Biochemist: How does a binder grip a surface where greasy side chains lie among aspartates and exposed backbone? Covering the first is favorable, but burying the others costs them their water. That is the problem posed by this site on the self-protective colicin-like immunity protein from Actinomycetes.

The target sequence is: MTGPGLDEIEAWFDAVLSGRVTRDEADRWAMRWLRDDSAGLVELDAEQLWALDLLGGIDLPDGSGAGFLHSEEQVREWRDEVRVRRRQSA

The starting design, an 82-residue minibinder, is: PPPGDRELSPEERARHERYLREALEAIKSAKAGEDPDPERVKRMLEEAVLELDERNSFGREVKRILEQAIVLLALTIKARRQ

Structure prediction before any mutation:
């Protein structure tokens, strides 16, 4: 298996929160892995799937305005959960 | 350049908007762990994709979002089986 570790996924969350990448860029990166896993081209474990699934769709609109479906607060909470799991797996 | 957008009737536009809202709600529920039957929701969205009008730019955008929702739901289903 060659998928990204939690350290790389956490870095993408940090980059979104700091503005170094757009939500669209983060979604494209995560969804590429998720689609490759769905197609059998890579095999992601449960922890990788969980973390990438949080990042996938991060650019989706809230449907009623110019904002995002997932708030910055929600994204920060997800980043913190990834960080906790990464540290527990060290 | 591509031809101009086919105009959607009010009924067609309302249907496209409903499918968009259902897809976004499905993703939010799945990420919250609150979706009791993601396979049923995924099938519903797959059927909805067939009703979208790709000759209209909004229809193409809704299709893109529905397809993303379908991928994310497939991942939810896989994760629950593990």
């Amino acid at each position: 298996m060659t998928g990204p570790g939690l350290d790389e996924i956490e870095a993408w969350f940090d980059a979104v929160l700091s503005g170094r990448v757009t939500r669209d860029e983060a979604d494209r990166w995560a969804m590429r892995w998720l689609r490759d896993d769905s197609a059998g081209l890579v095999e992601l474990d449960a922890e990788q799937l969980w973390a990438l699934d949080l990042l996938g769709g991060i650019d989706l609109p809230d449907g009623s305005g110019a904002g995002f479906l997932h708030s910055e607060e929600q994204v920060r909470e997800w980043r913190d959960e990834v960080r906790v799991r990464r540290r527990q797996s060290a | 350049p591509p031809p101009g957008d086919r105009e959607l009737s009010p009924e067609e536009r309302a249907r496209h908007e409903r499918y968009l809202r259902e897809a976004l709600e499905a993703i939010k529920s799945a990420k919250a762990g609150e979706d009791p039957d993601p396979e049923r929701v995924k099938r519903m969205l797959e059927e909805a994709v067939l009703e979208l009008d790709e000759r209209n730019s909004f229809g193409r955008e809704v299709k893109r979002i529905l397809e993303q929702a379908i991928v994310l739901l497939a991942l939810t289903i896989k994760a629950r089986r593990q």

Structural biologist: The binder meets the site with helices 1 and 3. Every structure and every effect on binding here is a judgment drawn from a computer model of the complex, with nothing measured. Each round is compared with the template, the best design so far.

Biochemist: What happens with I27T/L75D?

Structural biologist: Binder I27 rests on target L60, and binder L75 on target L34. The pair is strongly disfavored by the calculation, which finds no reliable placement for the binder. Polar groups probably suit these leucines poorly, and the new aspartate would also lie near target acids.

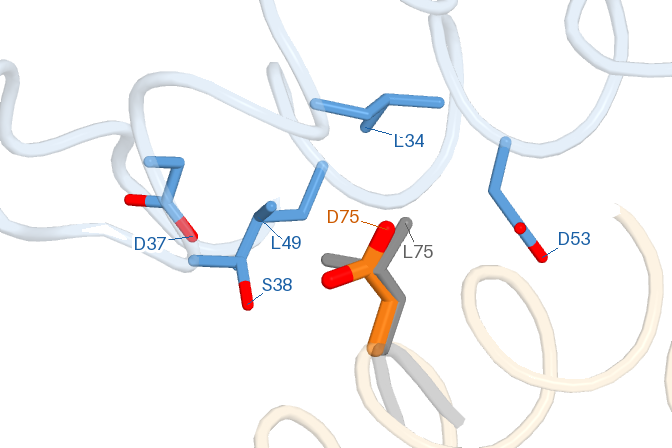
L75D overlaid on the template's pose near target L34, D37 and D53, with the old side chain gray, the new one orange and target residues blue. Each close-up shows one of several predicted models, with close polar atoms joined by dashes; some don't hold up in repeat predictions, and the text doesn't count them.

Biochemist: And K28Y/K31Q, on helix 1?

Structural biologist: K28 only grazes target L69, whereas K31 hydrogen-bonds to the backbone of target D53, L54 and G56 and lies against W78. This is a much poorer predicted binder, with no dependable pose. I suspect the loss of K31, since glutamine is shorter and uncharged, but the mutations aren't separated.

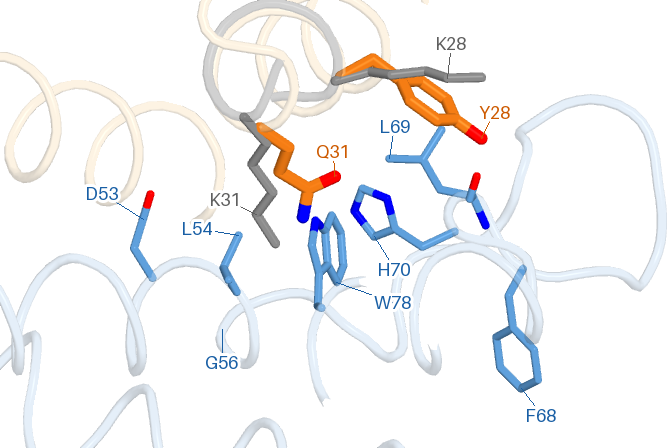
K28Y/K31Q overlaid on the template's pose, with target D53, L54, G56, L69 and W78.

Biochemist: What about L24V/K31Y?

Structural biologist: L24 covers target L60 and L69, and K31 makes those backbone bonds. The modelled interaction gets far weaker, and the geometry is too uncertain to read. Shortening the leucine while replacing the lysine may loosen helix 1 at two points.

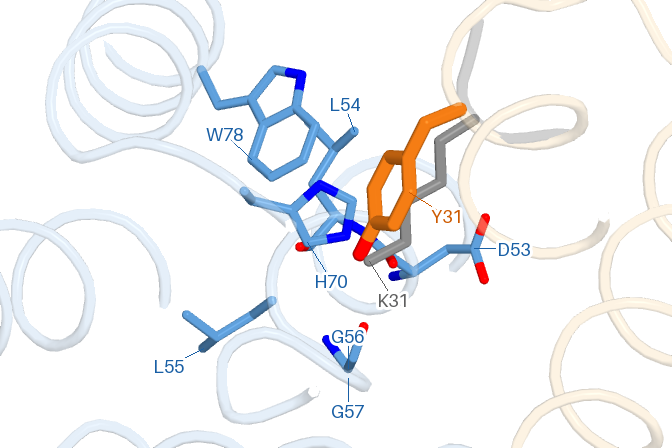
K31Y overlaid on the template's pose beside target D53, L54, G56 and W78.

Biochemist: On helix 3, how does I65T/L72G fare?

Structural biologist: I65 sits against target L60 and P61, and L72 against target M31 and G56. The variant is a poorer predicted binder. T65 merely brushes target L60 and G72 target D53. Binder L75 picks up D53, but binder L24 loses L60. Less nonpolar surface is probably buried.

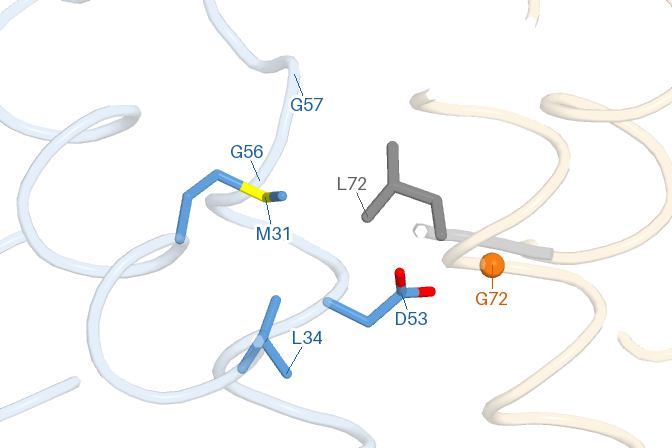
L72G with target M31, D53 and G56.

Biochemist: What does K31Y/Q68K do?

Structural biologist: K31 holds the target backbone, while Q68 hydrogen-bonds to target D27 and touches M31. Predicted binding is about unchanged, so the template stays. Y31 keeps the backbone bond to target D53 and lies against L54, H70 and W78. K68 forms salt bridges with target D27 and D59 and bonds to the backbone of G56. Tyrosine can therefore fit at 31, perhaps with K68 compensating.

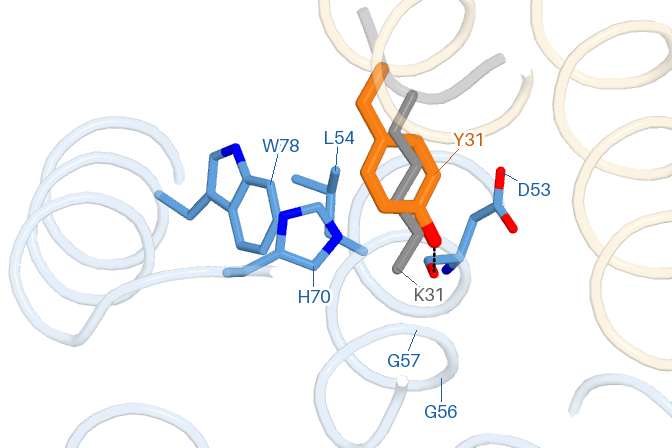
K31Y among target D53, L54, H70 and W78.

Biochemist: How about I27V/A79L?

Structural biologist: I27 touches target L60, and A79 has no consistent partner. The calculation strongly favors this pair, and it becomes the template. V27 contacts target L60 and L69, L79 reaches target L49 and W50, and binder L75 adds target L49 and D53. Extending the hydrophobic face of helix 3 is a plausible reason, though the valine may contribute.

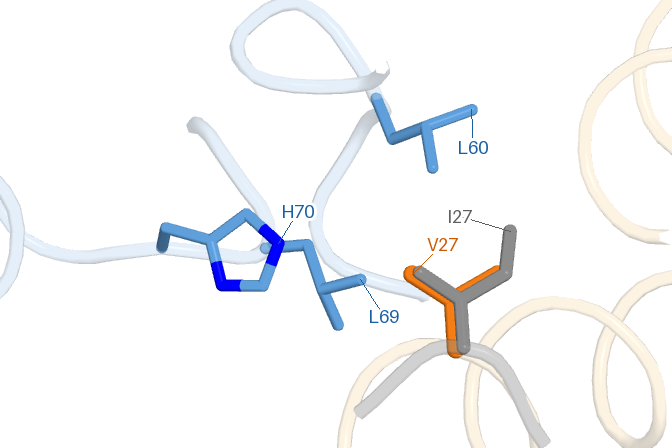
I27V beside target L60, L69 and H70.

Biochemist: From that template, what comes of Q68E/L75D?

Structural biologist: Q68 bonds to target D27 and touches L60, while L75 spans target L34, L49 and D53. The result is a far poorer predicted binder that finds no trustworthy pose. Both mutations bring carboxylates toward an acidic surface, so repulsion is likely.

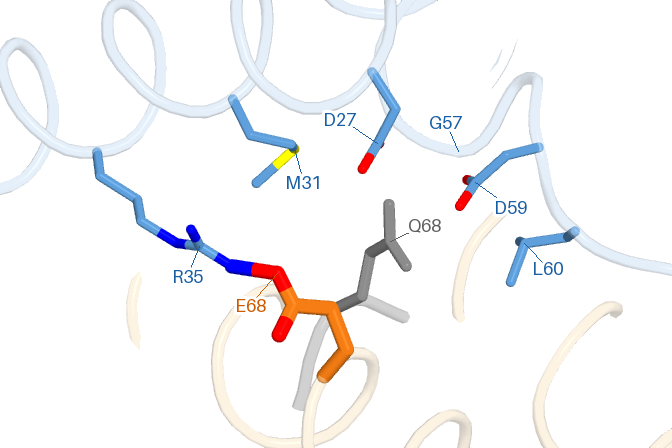
Q68E with target D27, M31, D59 and L60.

Biochemist: And two branched side chains, K31I/L72V?

Structural biologist: Here K31 bonds to the backbone of target D53 and G56 and leans on W78, while L72 covers target G56. The modelled interaction becomes much weaker, leaving no pose to interpret. Isoleucine's side chain cannot donate hydrogen bonds, and valine may fall short of the target.

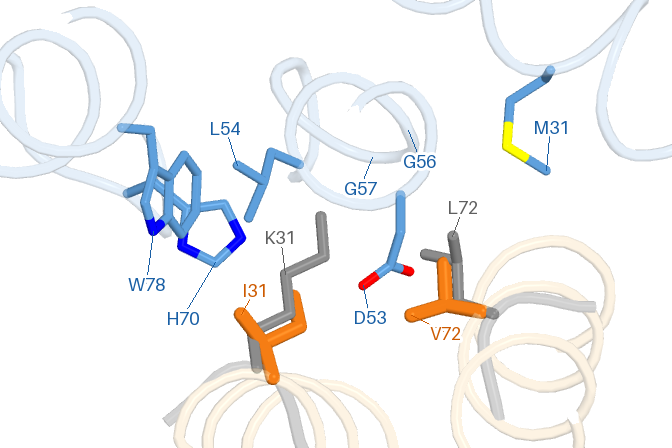
K31I/L72V overlaid on the template's pose, with target M31, D53, G56 and W78.

Biochemist: What of L72F/L79I?

Structural biologist: L72 lies over target G56, and L79 over target L49 and W50. These are heavily disfavored by the calculation. F72 meets target M31, G56 and G57, and binder K31 adds target L54 and H70. However, I79 keeps only target L49, which binder L75 loses. The ring may be too bulky to let helix 3 seat well.

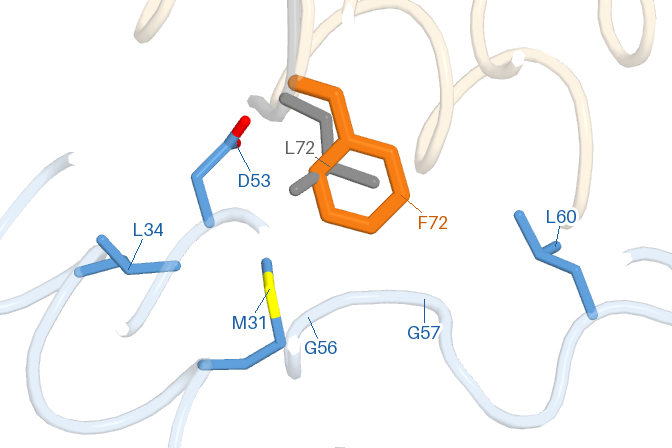
L72F near target M31, G56 and G57.

Biochemist: Suppose the pair is L20M/L79I.

Structural biologist: L20 makes no lasting contact, and L79 again starts on target L49 and W50. The modelled interaction gets stronger, and both mutations enter the template. M20 reaches target G63, and I79 touches target L49 and D53, although binder I65, V71 and L75 each lose some packing. The contacts don't clearly explain the gain. Still, I79 is evidently tolerable, which points to F72 as the previous round's problem.

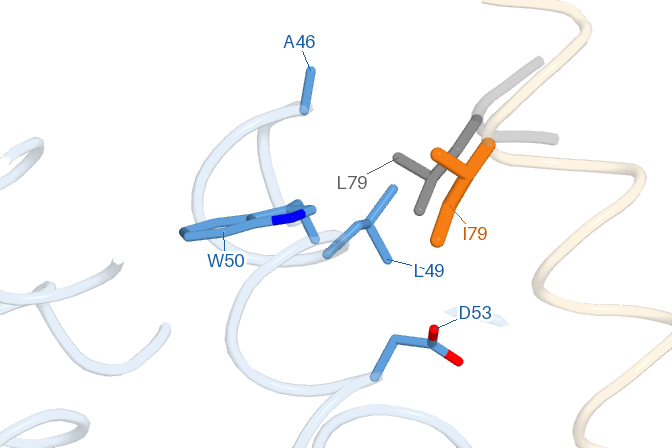
L79I with target A46, L49, W50 and D53.

Biochemist: How does K28A/K31R compare?

Structural biologist: K28 skims target L69 and H70, and K31 bonds to the backbone of target D53, L54 and G56. This is a much poorer predicted binder. A28 still skims L69. R31 keeps the D53 and G56 bonds, packs against L54 and W78, and bonds to H70, while binder Q68 gains a bond to target D59. So large a drop isn't obvious from these contacts; arginine's broad tip may fit less well.

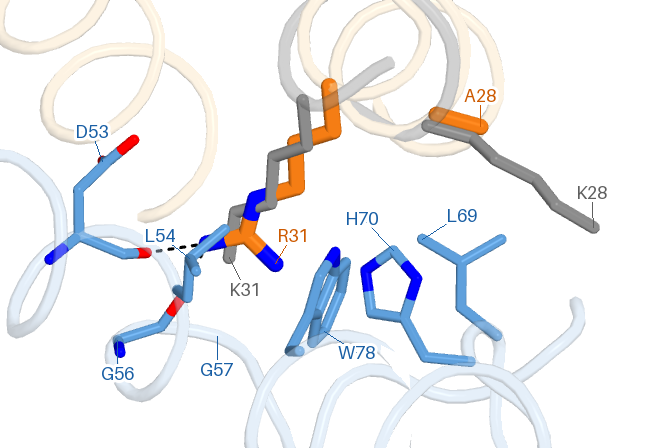
K28A/K31R with target D53, L54, G56, L69, H70 and W78.

Biochemist: What happens with L75A/I79L?

Structural biologist: In this template L75 touches target L34, and I79 target L49 and D53. The pair is favored by the calculation and carried forward. A75 settles against target L49 and D53, and L79 covers target A46, L49 and W50. Binder K31, I65 and Q68 gain packing on target L54, L60 and M31, respectively. A small residue at 75 with leucine a turn away may seat the whole helix better.

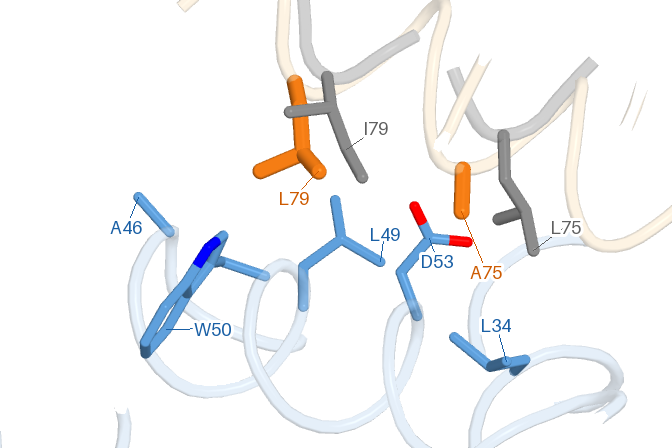
L75A/I79L against target L34, A46, L49, W50 and D53.

Biochemist: Back on helix 1, what about L24H/K31N?

Structural biologist: L24 nestles among target L60, P61 and L69, and K31 has its backbone bonds plus packing on target L54, H70 and W78. The modelled interaction weakens. H24 bonds to the backbone of target P61 and touches D62 and L69, while binder V27 loses L69. N31 still meets target L54 and W78 but makes none of the backbone bonds, presumably because it is too short.

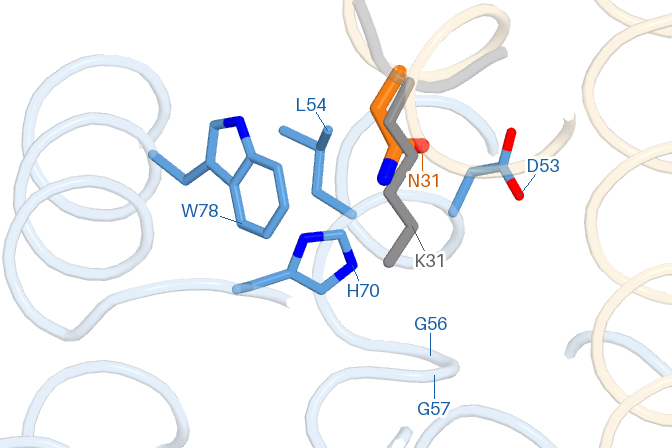
K31N near target D53, L54, G56 and W78.

Biochemist: And adding positive charge with Q68K/Q82R?

Structural biologist: Q68 hydrogen-bonds to target D27 and D59, and Q82, at the binder's tail, touches target A46. The calculation has no real preference, so the template stands. K68 makes salt bridges to the same aspartates, and R82 bonds to the backbone of target L44 and D45. The new interactions may only repay the cost of stripping water from the charges.

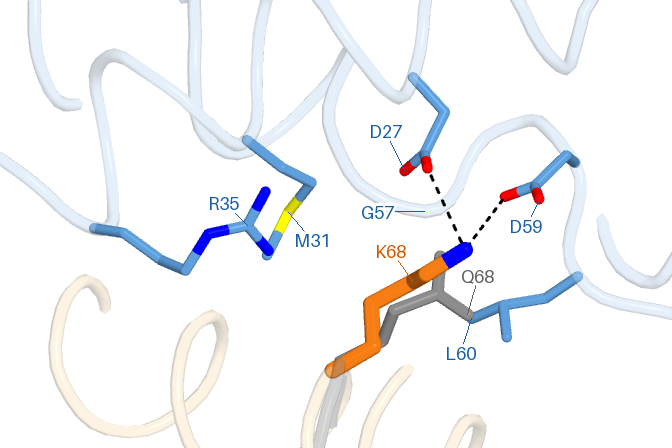
Q68K with target D27, M31, D59 and L60.

Biochemist: What does I65L/V71I change?

Structural biologist: I65 contacts target L60 and P61, and V71 contacts target M31, L34 and R35. The modelled interaction stays about level, and neither mutation is kept. Both new side chains retain the same partners, suggesting some freedom among similar aliphatic shapes.

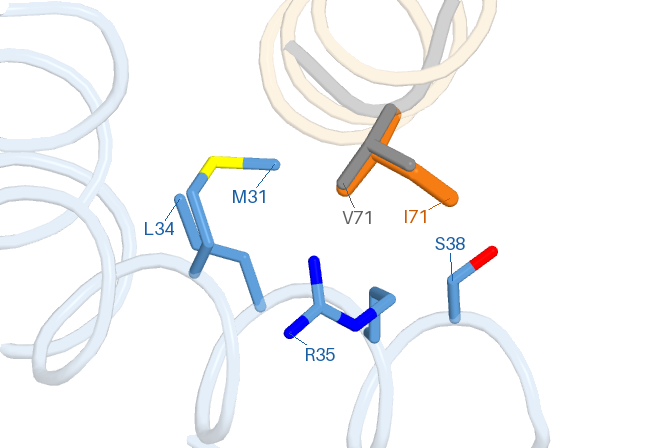
V71I beside target M31, L34 and R35.

Biochemist: How about K31Y/L72R?

Structural biologist: K31 ties into the target backbone, and L72 rests on target M31 and G56. This combination is sharply disfavored by the calculation. Y31 bonds to target Q74 and W78 instead of that backbone. R72 takes up the backbone of target D53 and G56 and forms a salt bridge with D53, which loses its bond to binder T76. Burying a charge in leucine's place may cost more than those bonds return, though the tyrosine could share the blame.

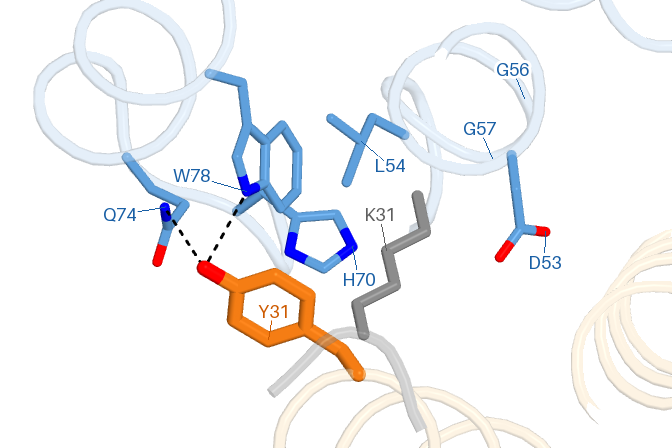
K31Y with target L54, Q74 and W78.

Biochemist: What is predicted for L72F/Q82K?

Structural biologist: L72 starts on target M31 and G56, and Q82 on target A46. The variant is a far poorer predicted binder. F72 adds target L34 and G57, and K82 adds target D45 and L49, but binder A75 loses both L49 and D53. As before, phenylalanine accompanies lost packing at 75, consistent with the ring propping the helix away.

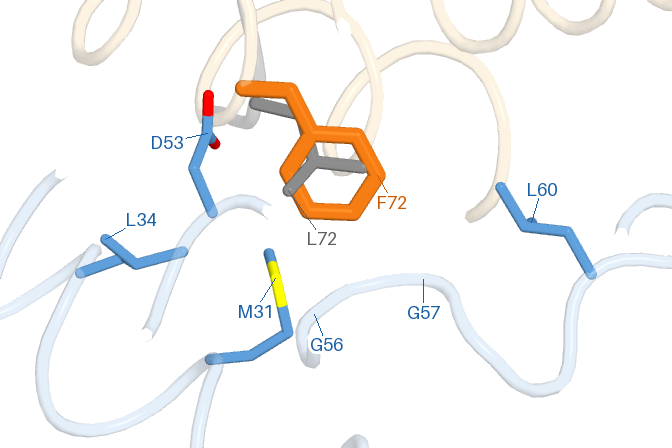
L72F among target M31, L34, G56 and G57.

Biochemist: And L72H/A74T?

Structural biologist: L72 has those same partners, and A74 lightly brushes target S38. Predicted binding is much the same, and the template is retained. H72 hydrogen-bonds to target D53 and the backbone of G56, while T74 remains peripheral. Binder Q68, V71 and T76 lose contacts with target D59, R35 and D53, respectively, so gains and losses may cancel.

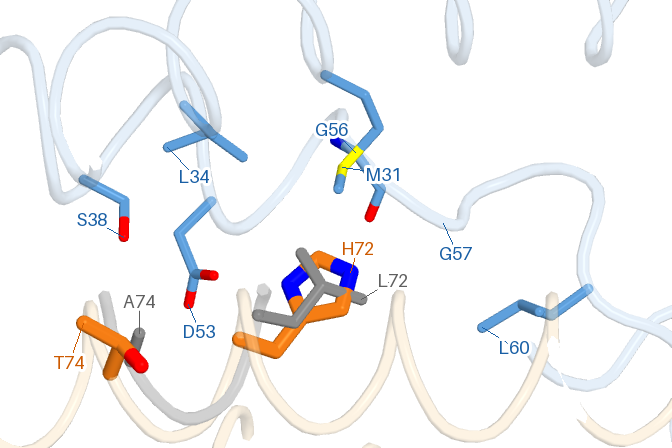
L72H/A74T with target M31, S38, D53 and G56.

Biochemist: What about L72K/A75L?

Structural biologist: L72 covers target M31 and G56, and A75 sits by target L49 and D53. The modelled interaction gets much weaker. K72 forms a salt bridge with target D53 and bonds to the backbone there and at G56, and L75 adds target L34. Meanwhile binder K31, Q68 and V71 lose contacts with target L54, D59 and L34. A buried charge and extra bulk probably disturb the surrounding fit.

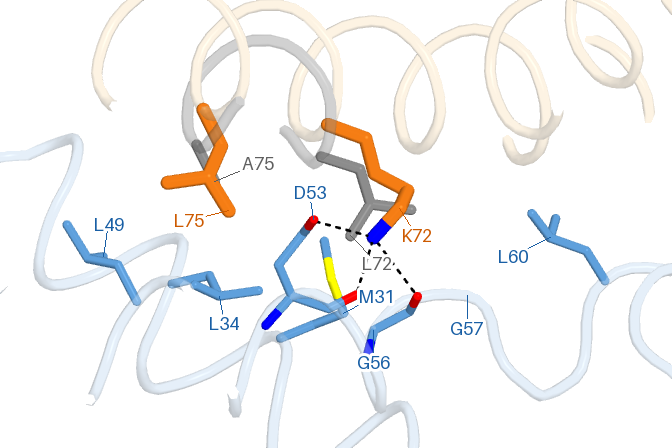
L72K/A75L with target L34, L49, D53 and G56.

Biochemist: Which design ranks highest overall?

Structural biologist: The template from the L75A/I79L round, a far better predicted binder than the start. It differs from the start by L20M/I27V/L75A/A79L.

Its sequence is: PPPGDRELSPEERARHERYMREALEAVKSAKAGEDPDPERVKRMLEEAVLELDERNSFGREVKRILEQAIVLLAATIKLRRQ

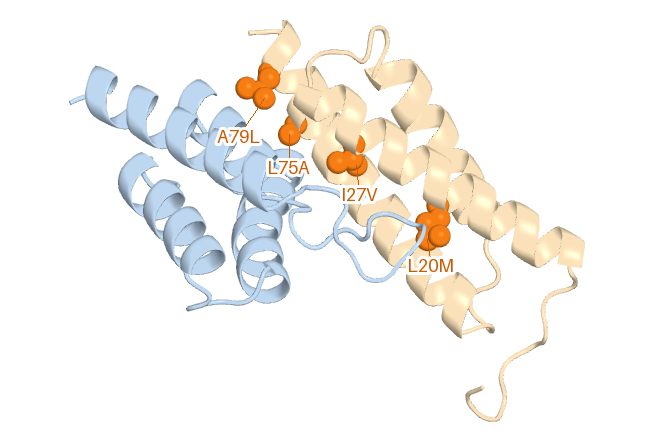
The whole final complex, target pale blue and binder pale orange, with side chains that differ from the start as orange spheres.

Biochemist: So what does this target want from a binder?

Structural biologist: The predictions favor closely fitted nonpolar side chains with well-placed hydrogen-bond donors. Binder L24, V27 and I65 cover the target loop carrying L60, P61 and L69. Binder V71 and L72 meet target M31, while a small A75 paired with L79 fits the patch around target L49 and W50.

At binder position 31 they favor lysine, which reaches the backbone of target D53, L54 and G56; tyrosine holds level only alongside Q68K. Position 68 takes glutamine or lysine facing target D27 and D59, and binder R64, T76 and K78 pair with target D59, D53 and D37, respectively.

Because the mutations come in pairs, individual blame is an inference. Even so, the predictions argue against acids at 68 or 75, shorter side chains or arginine at 31, and glycine, valine, phenylalanine or a positive charge at 72, where histidine is tolerated. They favor preserving the fit of both helices over adding a contact or salt bridge at its expense.